An arginine on a strand, flanked along that strand by a methionine and tyrosines, puts a positive charge into a largely aromatic binding site. It belongs to our target, a DUF1214 domain-containing protein from Bacillaceae. Every structure and binding effect described here comes from computation, not from laboratory measurement.

Target sequence: MTNAVLGGLPKEEATYAVTYGDRSKTQLNGQNKYVIHFNNEELPKVREFWSITLYGMDHFFVENPINRYKIGSLTECLKFNADGSLDIYIQHEAPVGHESNWLPASEGDFYLMMRFYNGEKEILDRTYTIPPFKKVN

Starting binder, an 88-residue minibinder: MRKYAGVLILDENLNIVEFEFIEVEGYSIEEAKKVVEKTIKKYAPNVEVDLSKLLVDTDDGELLVKLSFKSDDGKEMILDASIYRRPA

Computed backbone of the complex, before any changes:
């Protein structure tokens, strides 16, 4: 299970979080499948938008079949569950039946960055807890 | 419509070294290049950057830039930039 942590120098207009493919600890890798689940109350509270982007360890975008390099609140096809919760699938192969919520990963190691534009109180004061990126069997 | 750039410089361990959020003239590859070059010159004034391979134009009004470079004192650094339009 890999978590992103809010960090960096704060600006009210933008806040970010990076999941470390921590070189000494847990490394996100495309041989695994990951899901981040937001309960409705856990969705990032922002006045503009939030996103998740994925990069290889060479710090480049990862080429993929659907040309998707980010997923987030502006993603037009994003589907919420009936209870208002949200699942985002981070994996190399397309998640059958969940393609709208897929952020394609490399076959190898990768890392993620989350961006929060014009975040509300919890994001600005760093009390918002980003849900974990859970490895799925 | 006003445009903004969020520009991060990270060290090789992905720690933030610098963060800037600035209003920019436009939403274009040319403007992205200006922002990136201005930021990189603080650390590596002679680096030339080809953004045609390092920039992703998203359908929702955001340009994303990611690249690594070496500063003049030999440190590996990462530039991460997002140029976006304010939502309607």
């Amino acid at each position: 299970m890999t978590n992103a942590v809010l960090g960096g120098l704060p600006k009210e207009e933008a806040t970010y979080a990076v999941t470390y493919g921590d070189r000494s600890k847990t490394q996100l890798n495309g041989q695994n499948k990951y899901v981040i689940h937001f309960n409705n109350e856990e969705l990032p509270k922002v006045r503009e938008f939030w996103s998740i982007t994925l990069y290889g360890m060479d710090h480049f975008f990862v080429e993929n079949p659907i040309n998707r390099y980010k997923i987030g609140s502006l993603t037009e096809c994003l589907k919420f569950n009936a209870d208002g919760s949200l699942d985002i699938y981070i994996q190399h192969e397309a998640p059958v039946g969940h393609e709208s919520n897929w952020l394609p990963a490399s076959e190898g190691d990768f890392y993620l960055m989350m961006r929060f534009y014009n975040g509300e109180k919890e994001i600005l004061d760093r009390t918002y807890t980003i849900p974990p990126f859970k490895k799925v069997n | 419509m006003r445009k903004y750039a969020g520009v991060l410089i990270l060290d090789e361990n992905l720690n933030i070294v610098e963060f800037e959020f600035i209003e920019v003239e436009g939403y274009s590859i040319e403007e992205a290049k200006k922002v990136v070059e201005k930021t990189i010159k603080k650390y590596a004034p002679n680096v030339e950057v080809d953004l045609s391979k390092l920039l992703v134009d998203t359908d929702d009004g955001e340009l994303l830039v990611k690249l690594s470079f070496k500063s003049d004192d030999g440190k590996e650094m990462i530039l991460d930039a997002s140029i976006y339009r304010r939502p309607a």

That arginine is R115, and it initially forms a salt bridge with binder D80. Each design below modifies the running best, which begins as the starting binder.

## Design 1: F21->L

What F21->L does to predicted binding is weaken it. On the binder's second strand, F21 rests against target E13. Leucine keeps that contact and adds target K11, but binder K66 loses touch with target F61. A flat ring may support the fit better than a branched side chain. The change is dropped.

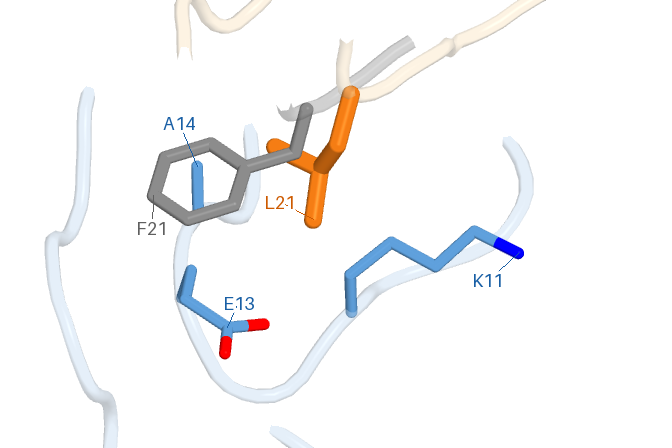
F21->L near target K11, E13 and A14, with the old side chain gray, the new one orange and target residues blue. The close-ups each come from a single predicted structure, whose polar contacts are dashed; the text follows the consensus of the predictions, so the two can differ.

## Design 2: L10->Q and S82->D

Relative to the running best, L10->Q with S82->D is predicted to bind far worse. Binder L10, on the first strand, only grazes target M113, while S82, on the fifth, hydrogen-bonds to target Y117. The variant has no reliable modelled placement. Burying a charge at 82 or weakening the fold at 10 could each be responsible, and neither change stays.

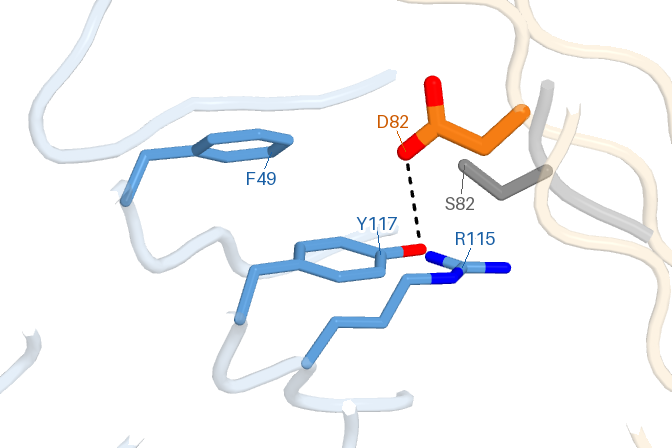
S82->D with target F49, R115 and Y117.

## Design 3: D60->E and D80->H

For the D60->E, D80->H variant, the computed strength of binding shrinks sharply. Binder D60, in a loop, forms a salt bridge with target K70 and touches L74. D80, on the fifth strand, meets target M113 and pairs with R115. Both changes alter charged contacts, but the new complex is too uncertain to show which matters. The running best stands.

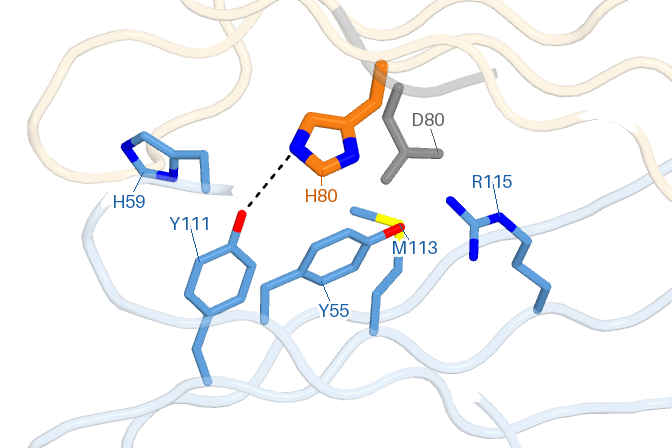
D80->H among target Y55, H59, Y111, M113 and R115.

## Design 4: S82->L and Y84->W

All told, the S82->L, Y84->W variant is expected to bind much more weakly. On the binder's fifth strand, S82 hydrogen-bonds to target Y117, and Y84 lies against F49 and Y117. Both replacements are bulkier, and leucine has no hydroxyl. Crowding is plausible, though no dependable arrangement emerges to confirm it. Both are discarded.

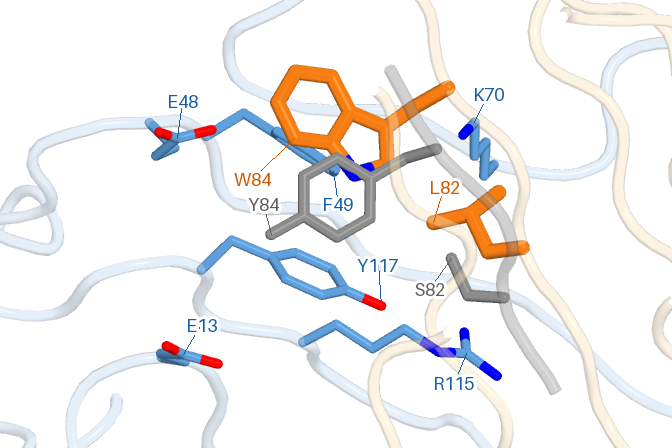
Y84->W and S82->L near target E48, F49, R115 and Y117.

## Design 5: E62->D and L64->F

Our calculations indicate that E62->D with L64->F strongly disfavors complex formation. On the binder's fourth strand, E62 touches target F49, pairs with K70 and hydrogen-bonds to Y117, while L64 meets F61 and K70. Aspartate has less reach and phenylalanine needs more room. With the variant's position unresolved, either explanation remains possible, and neither change is kept.

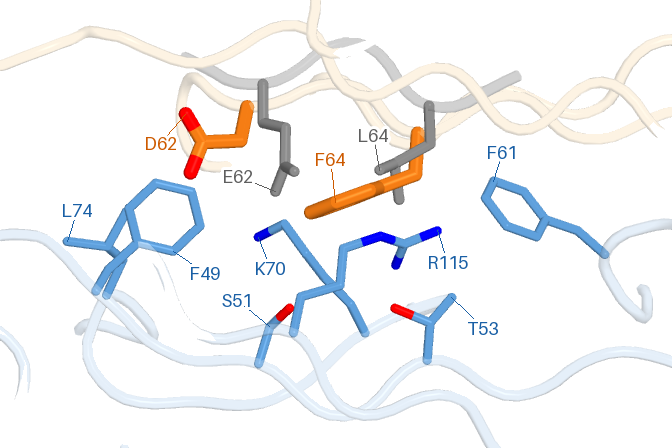
L64->F and E62->D near target F49, F61, K70 and R115.

## Design 6: K66->R

Summary for K66->R: a predicted improvement. Binder K66, on the fourth strand, lies among target Y55, H59, F61 and Y111, hydrogen-bonding to Y111. Arginine keeps that bond and adds one to the H59 backbone, while binder D80 gains a hydrogen bond to target Y55. Arginine's flat, donor-rich tip probably suits these rings well enough to offset the like charge of nearby target R115. This becomes the running best.

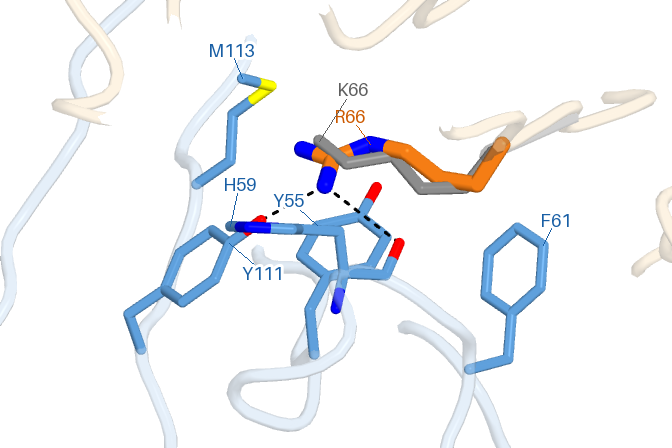
K66->R among target Y55, H59, F61 and Y111.

## Design 7: I16->Q

What I16->Q does to predicted binding is leave it about as is. Binder I16, in a loop, rests on target G7 and G8, whereas glutamine finds no lasting partner. Binder L8 also loses target M113, and D80 its bond to Y55. The glycine contact apparently contributes little. The running best keeps isoleucine.

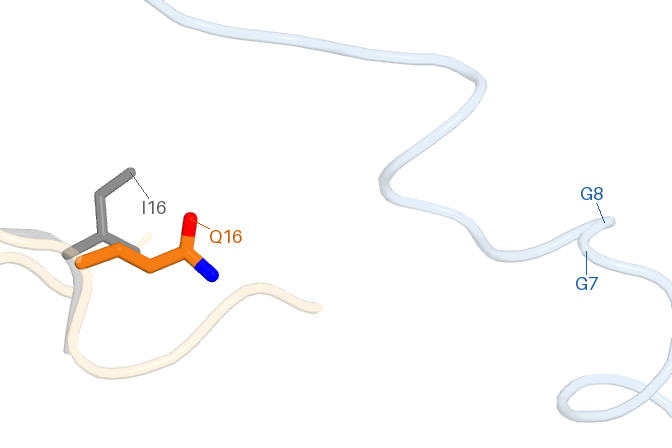
I16->Q beside target G7 and G8.

## Design 8: E62->S and V65->M

Relative to the running best, E62->S with V65->M probably binds about the same. Serine gives up glutamate's contacts with target F49 and Y117, and replaces the K70 salt bridge with a hydrogen bond. Next along the strand's binder residues, position 65 only brushes target F61 as either valine or methionine. A new salt bridge from binder D59 to target R68 may compensate, so E62 looks replaceable in this setting. Neither change is adopted.

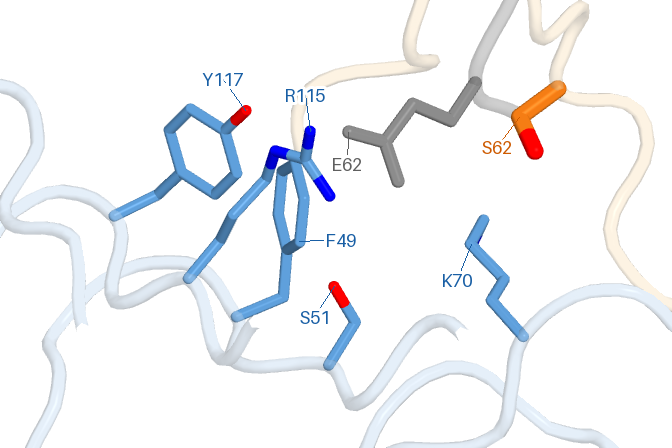
E62->S with target F49, K70 and Y117.

## Design 9: L64->I and R66->P

For the L64->I, R66->P variant, predicted binding strength falls. Isoleucine keeps target F61 and adds R115. Proline touches target Y55, F60 and F61 but loses arginine's hydrogen bonds to H59 and Y111, and it generally fits strands poorly. Binder E62 also loses its salt bridge to target K70. New contacts from binder L55 and D57 apparently cannot make up the difference, and the pair is dropped.

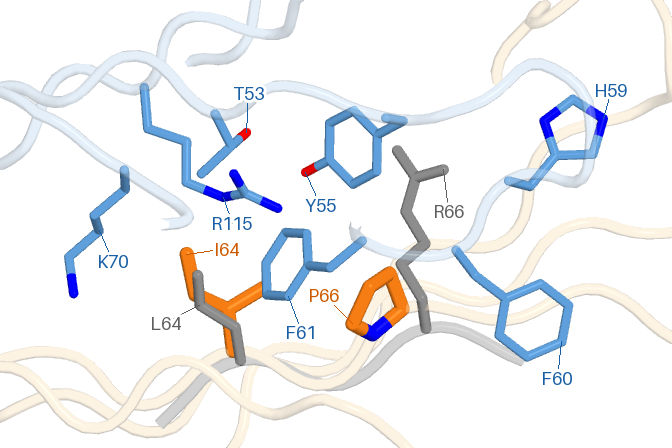
R66->P and L64->I near target Y55, H59, F61 and R115.

## Design 10: L14->Y and V56->L

All told, the L14->Y, V56->L variant binds much more weakly in the prediction. Binder L14, in a loop, meets target V18, Y20 and Y111. Tyrosine keeps Y20 but trades the others for M57 and H59. On the binder's third strand, position 56 touches target F61 and Y69 either way. The displaced contacts cast suspicion on 14, though extra bulk at 56 could also matter. Neither is retained.

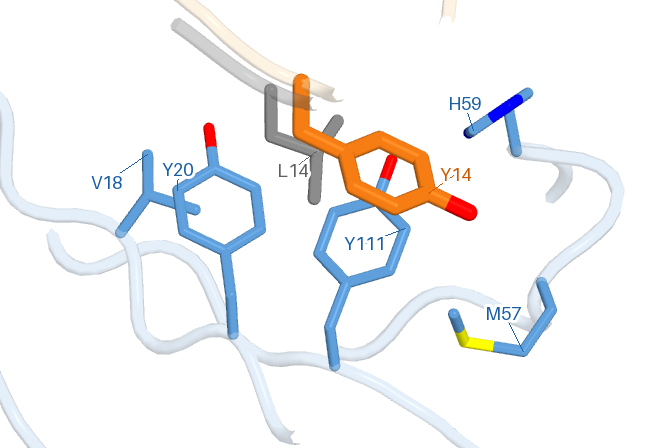
L14->Y among target V18, Y20, M57, H59 and Y111.

## Design 11: F19->E and G61->N

Our calculations indicate that F19->E with G61->N favors complex formation. On the binder's second strand, F19 lies against target K11 and Y16, whereas glutamate forms a salt bridge with R126. In a binder loop, G61 has no stable partner, but asparagine reaches target F49 and L74. The binder shifts, gaining contacts with target F60 and F61 while D60 loses its bridge to K70. Charge pairing and a better-filled edge may both help. The two changes enter the running best together.

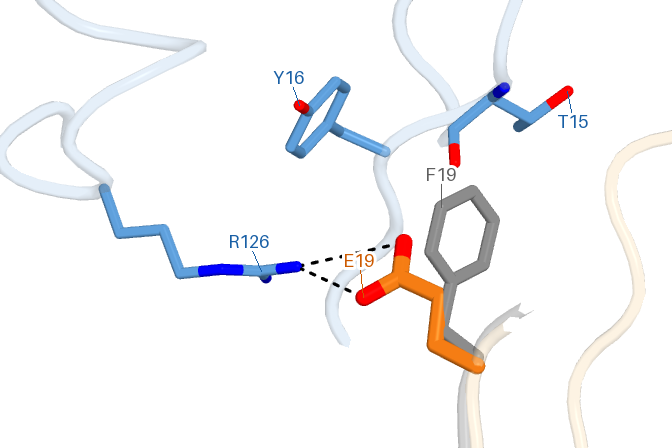
F19->E with target T15, Y16 and R126, the old binder laid onto the new pose.

## Design 12: R66->D

Summary for R66->D: a large predicted setback. Removing a positive charge near target R115 might seem helpful. Aspartate keeps arginine's hydrogen bond to target Y55 but loses the one to Y111, and the binder shifts, pulling its N61 off target F49 and its L64 off R115. Reach into the aromatic cluster seems to matter more than simple charge matching. Arginine stays.

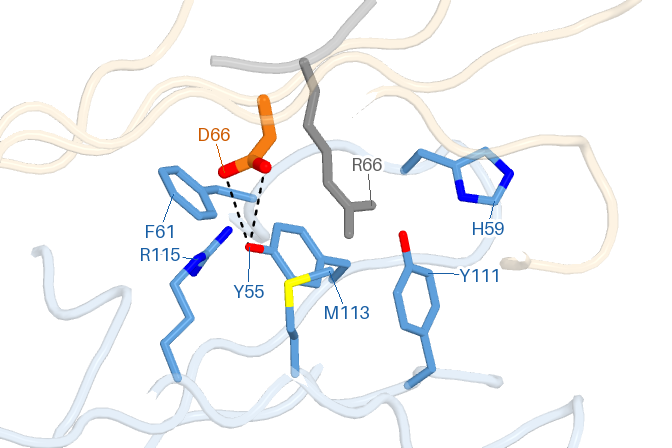
R66->D with target Y55, F61, Y111 and R115.

## Design 13: L55->Q and D80->H

What L55->Q with D80->H does to predicted binding is strengthen it. On the binder's third strand, glutamine keeps target F60 but releases F61. H80 surrenders the R115 salt bridge, nestles against target Y55, Y111 and M113, and hydrogen-bonds to Y111. Binder R66 loses its own Y111 bond and regains the H59 backbone.

A polar ring plausibly suits this aromatic patch, though the credit cannot be separated from Q55. D80->H also appeared in design 3, so its partner change or the surrounding sequence evidently matters. This is the new running best.

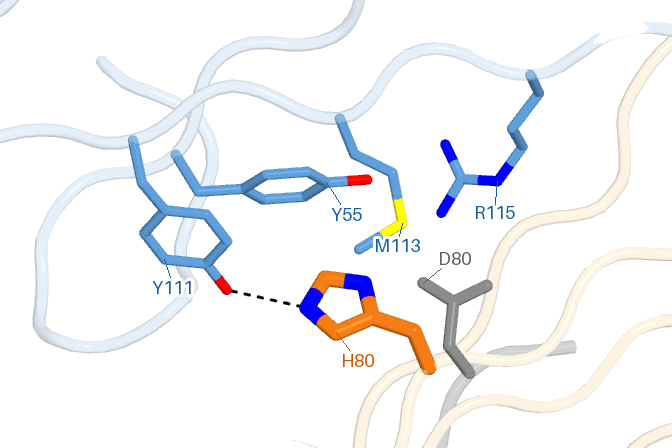
D80->H among target Y55, Y111, M113 and R115.

## Design 14: L64->I and S68->R

Relative to the running best, L64->I with S68->R is expected to bind far worse. Both sit on the binder's fourth strand. Position 64 touches target R115 either way. S68 only skims target H59, while arginine leans on it and hydrogen-bonds to the D58 backbone. Binder R66 loses its H59 bond but regains Y111, and L14 and F21 leave target M57 and Y16. These exchanges do not clearly explain so large a drop. Both changes are rejected.

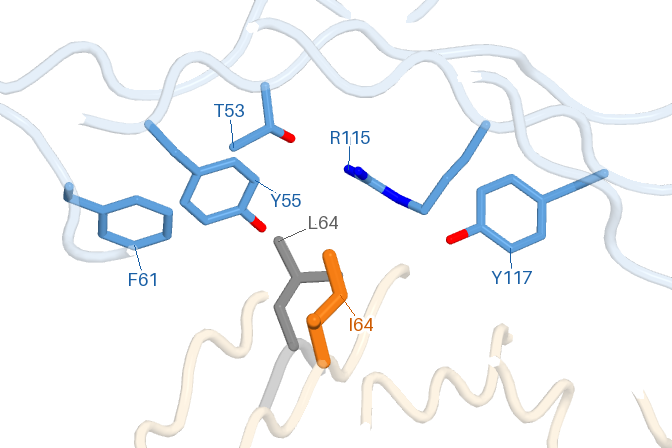
L64->I near target Y55, F61 and R115.

## Design 15: S68->R

For the S68->R variant, the modelled strength of binding shrinks. Arginine again presses on target H59, and the binder shifts, with L14, F21 and N61 losing target M57, Y16 and F49, respectively. A long side chain here may push the binder out of position. The penalty is smaller than in design 14, suggesting that L64->I added a cost there. Serine stays.

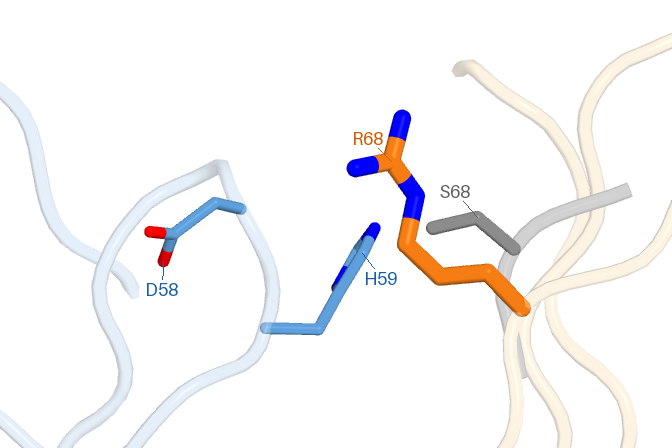
S68->R beside target D58 and H59.

## Design 16: K3->I and E18->F

All told, the K3->I, E18->F variant is predicted to bind about as well as the running best. Binder K3, in a loop, just grazes target E13, and isoleucine makes no persistent contact. Position 18, on the second strand, stays clear of the target either way. Other contacts reshuffle, but these peripheral side chains seem to offer little. Neither change is carried forward.

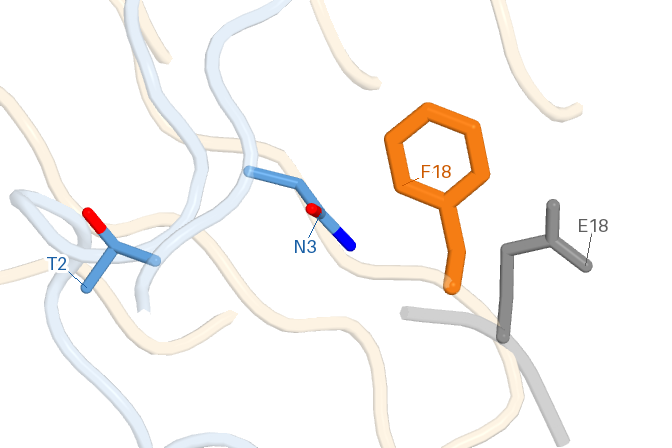
E18->F with target T2 and N3.

## Design 17: E20->I and S82->L

Our calculations indicate that E20->I with S82->L strongly disfavors binding. Binder E20, on the second strand, has no regular target partner, and S82 now only lightly touches target T15, R115 and Y117. The variant cannot be placed with confidence. Every replacement of S82 has accompanied a large loss, hinting at a tight space, although none was tested alone. Both changes are dropped.

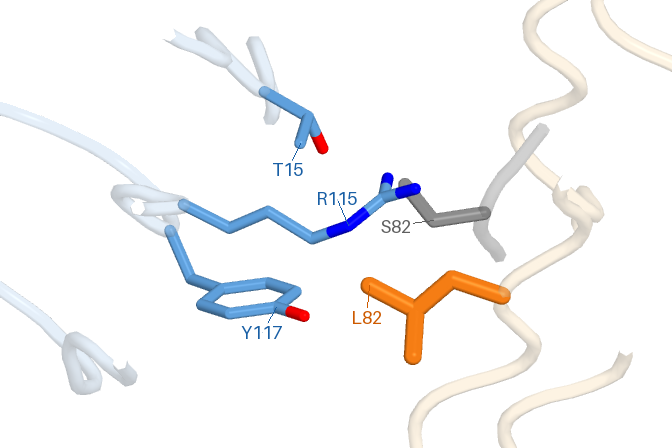
S82->L near target T15, R115 and Y117.

## The resulting binder

Design 13 is the best overall, combining K66->R, F19->E, G61->N, L55->Q and D80->H. It is predicted to bind far better than the starting binder, with a confidently modelled interface.

Final sequence: MRKYAGVLILDENLNIVEEEFIEVEGYSIEEAKKVVEKTIKKYAPNVEVDLSKLQVDTDDNELLVRLSFKSDDGKEMILHASIYRRPA

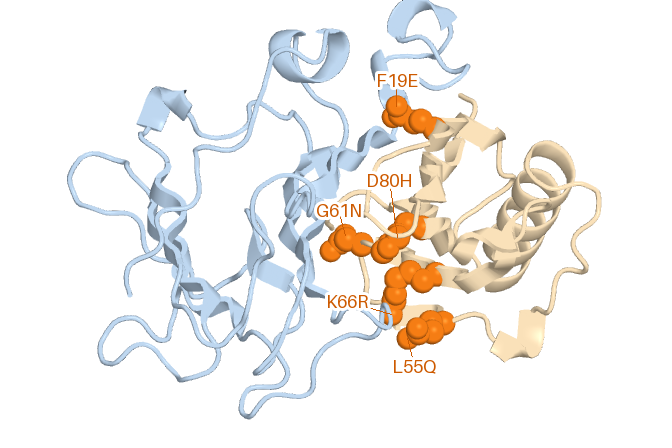
The whole final complex, with the target pale blue, the binder pale orange and side chains that differ from the start as orange spheres.

## What this target wants

The predictions favor polar side chains with flat faces against target Y55, H59, Y111 and M113. Arginine at binder position 66 has the clearest individual support, with histidine at 80 beside it. A direct salt bridge to target R115 appears optional, since binder L64 simply rests against it in the best design.

Around target F49 and Y117, the favored binder has N61, E62 and Y84, although serine at 62 is tolerated in one paired change. At the edges, binder E19 pairs with target R126, D59 and E62 with K70, and R86 with E13 and E48. Binder L8, L14 and F21 supply nonpolar contact, and Q55 lies against target F60.

The predictions argue against aspartate at binder position 66, arginine at 68 and leucine at 21. Less certainly, because the evidence comes from paired changes, they favor keeping serine at 82 and leucine at 14 and 64, and avoiding proline at 66.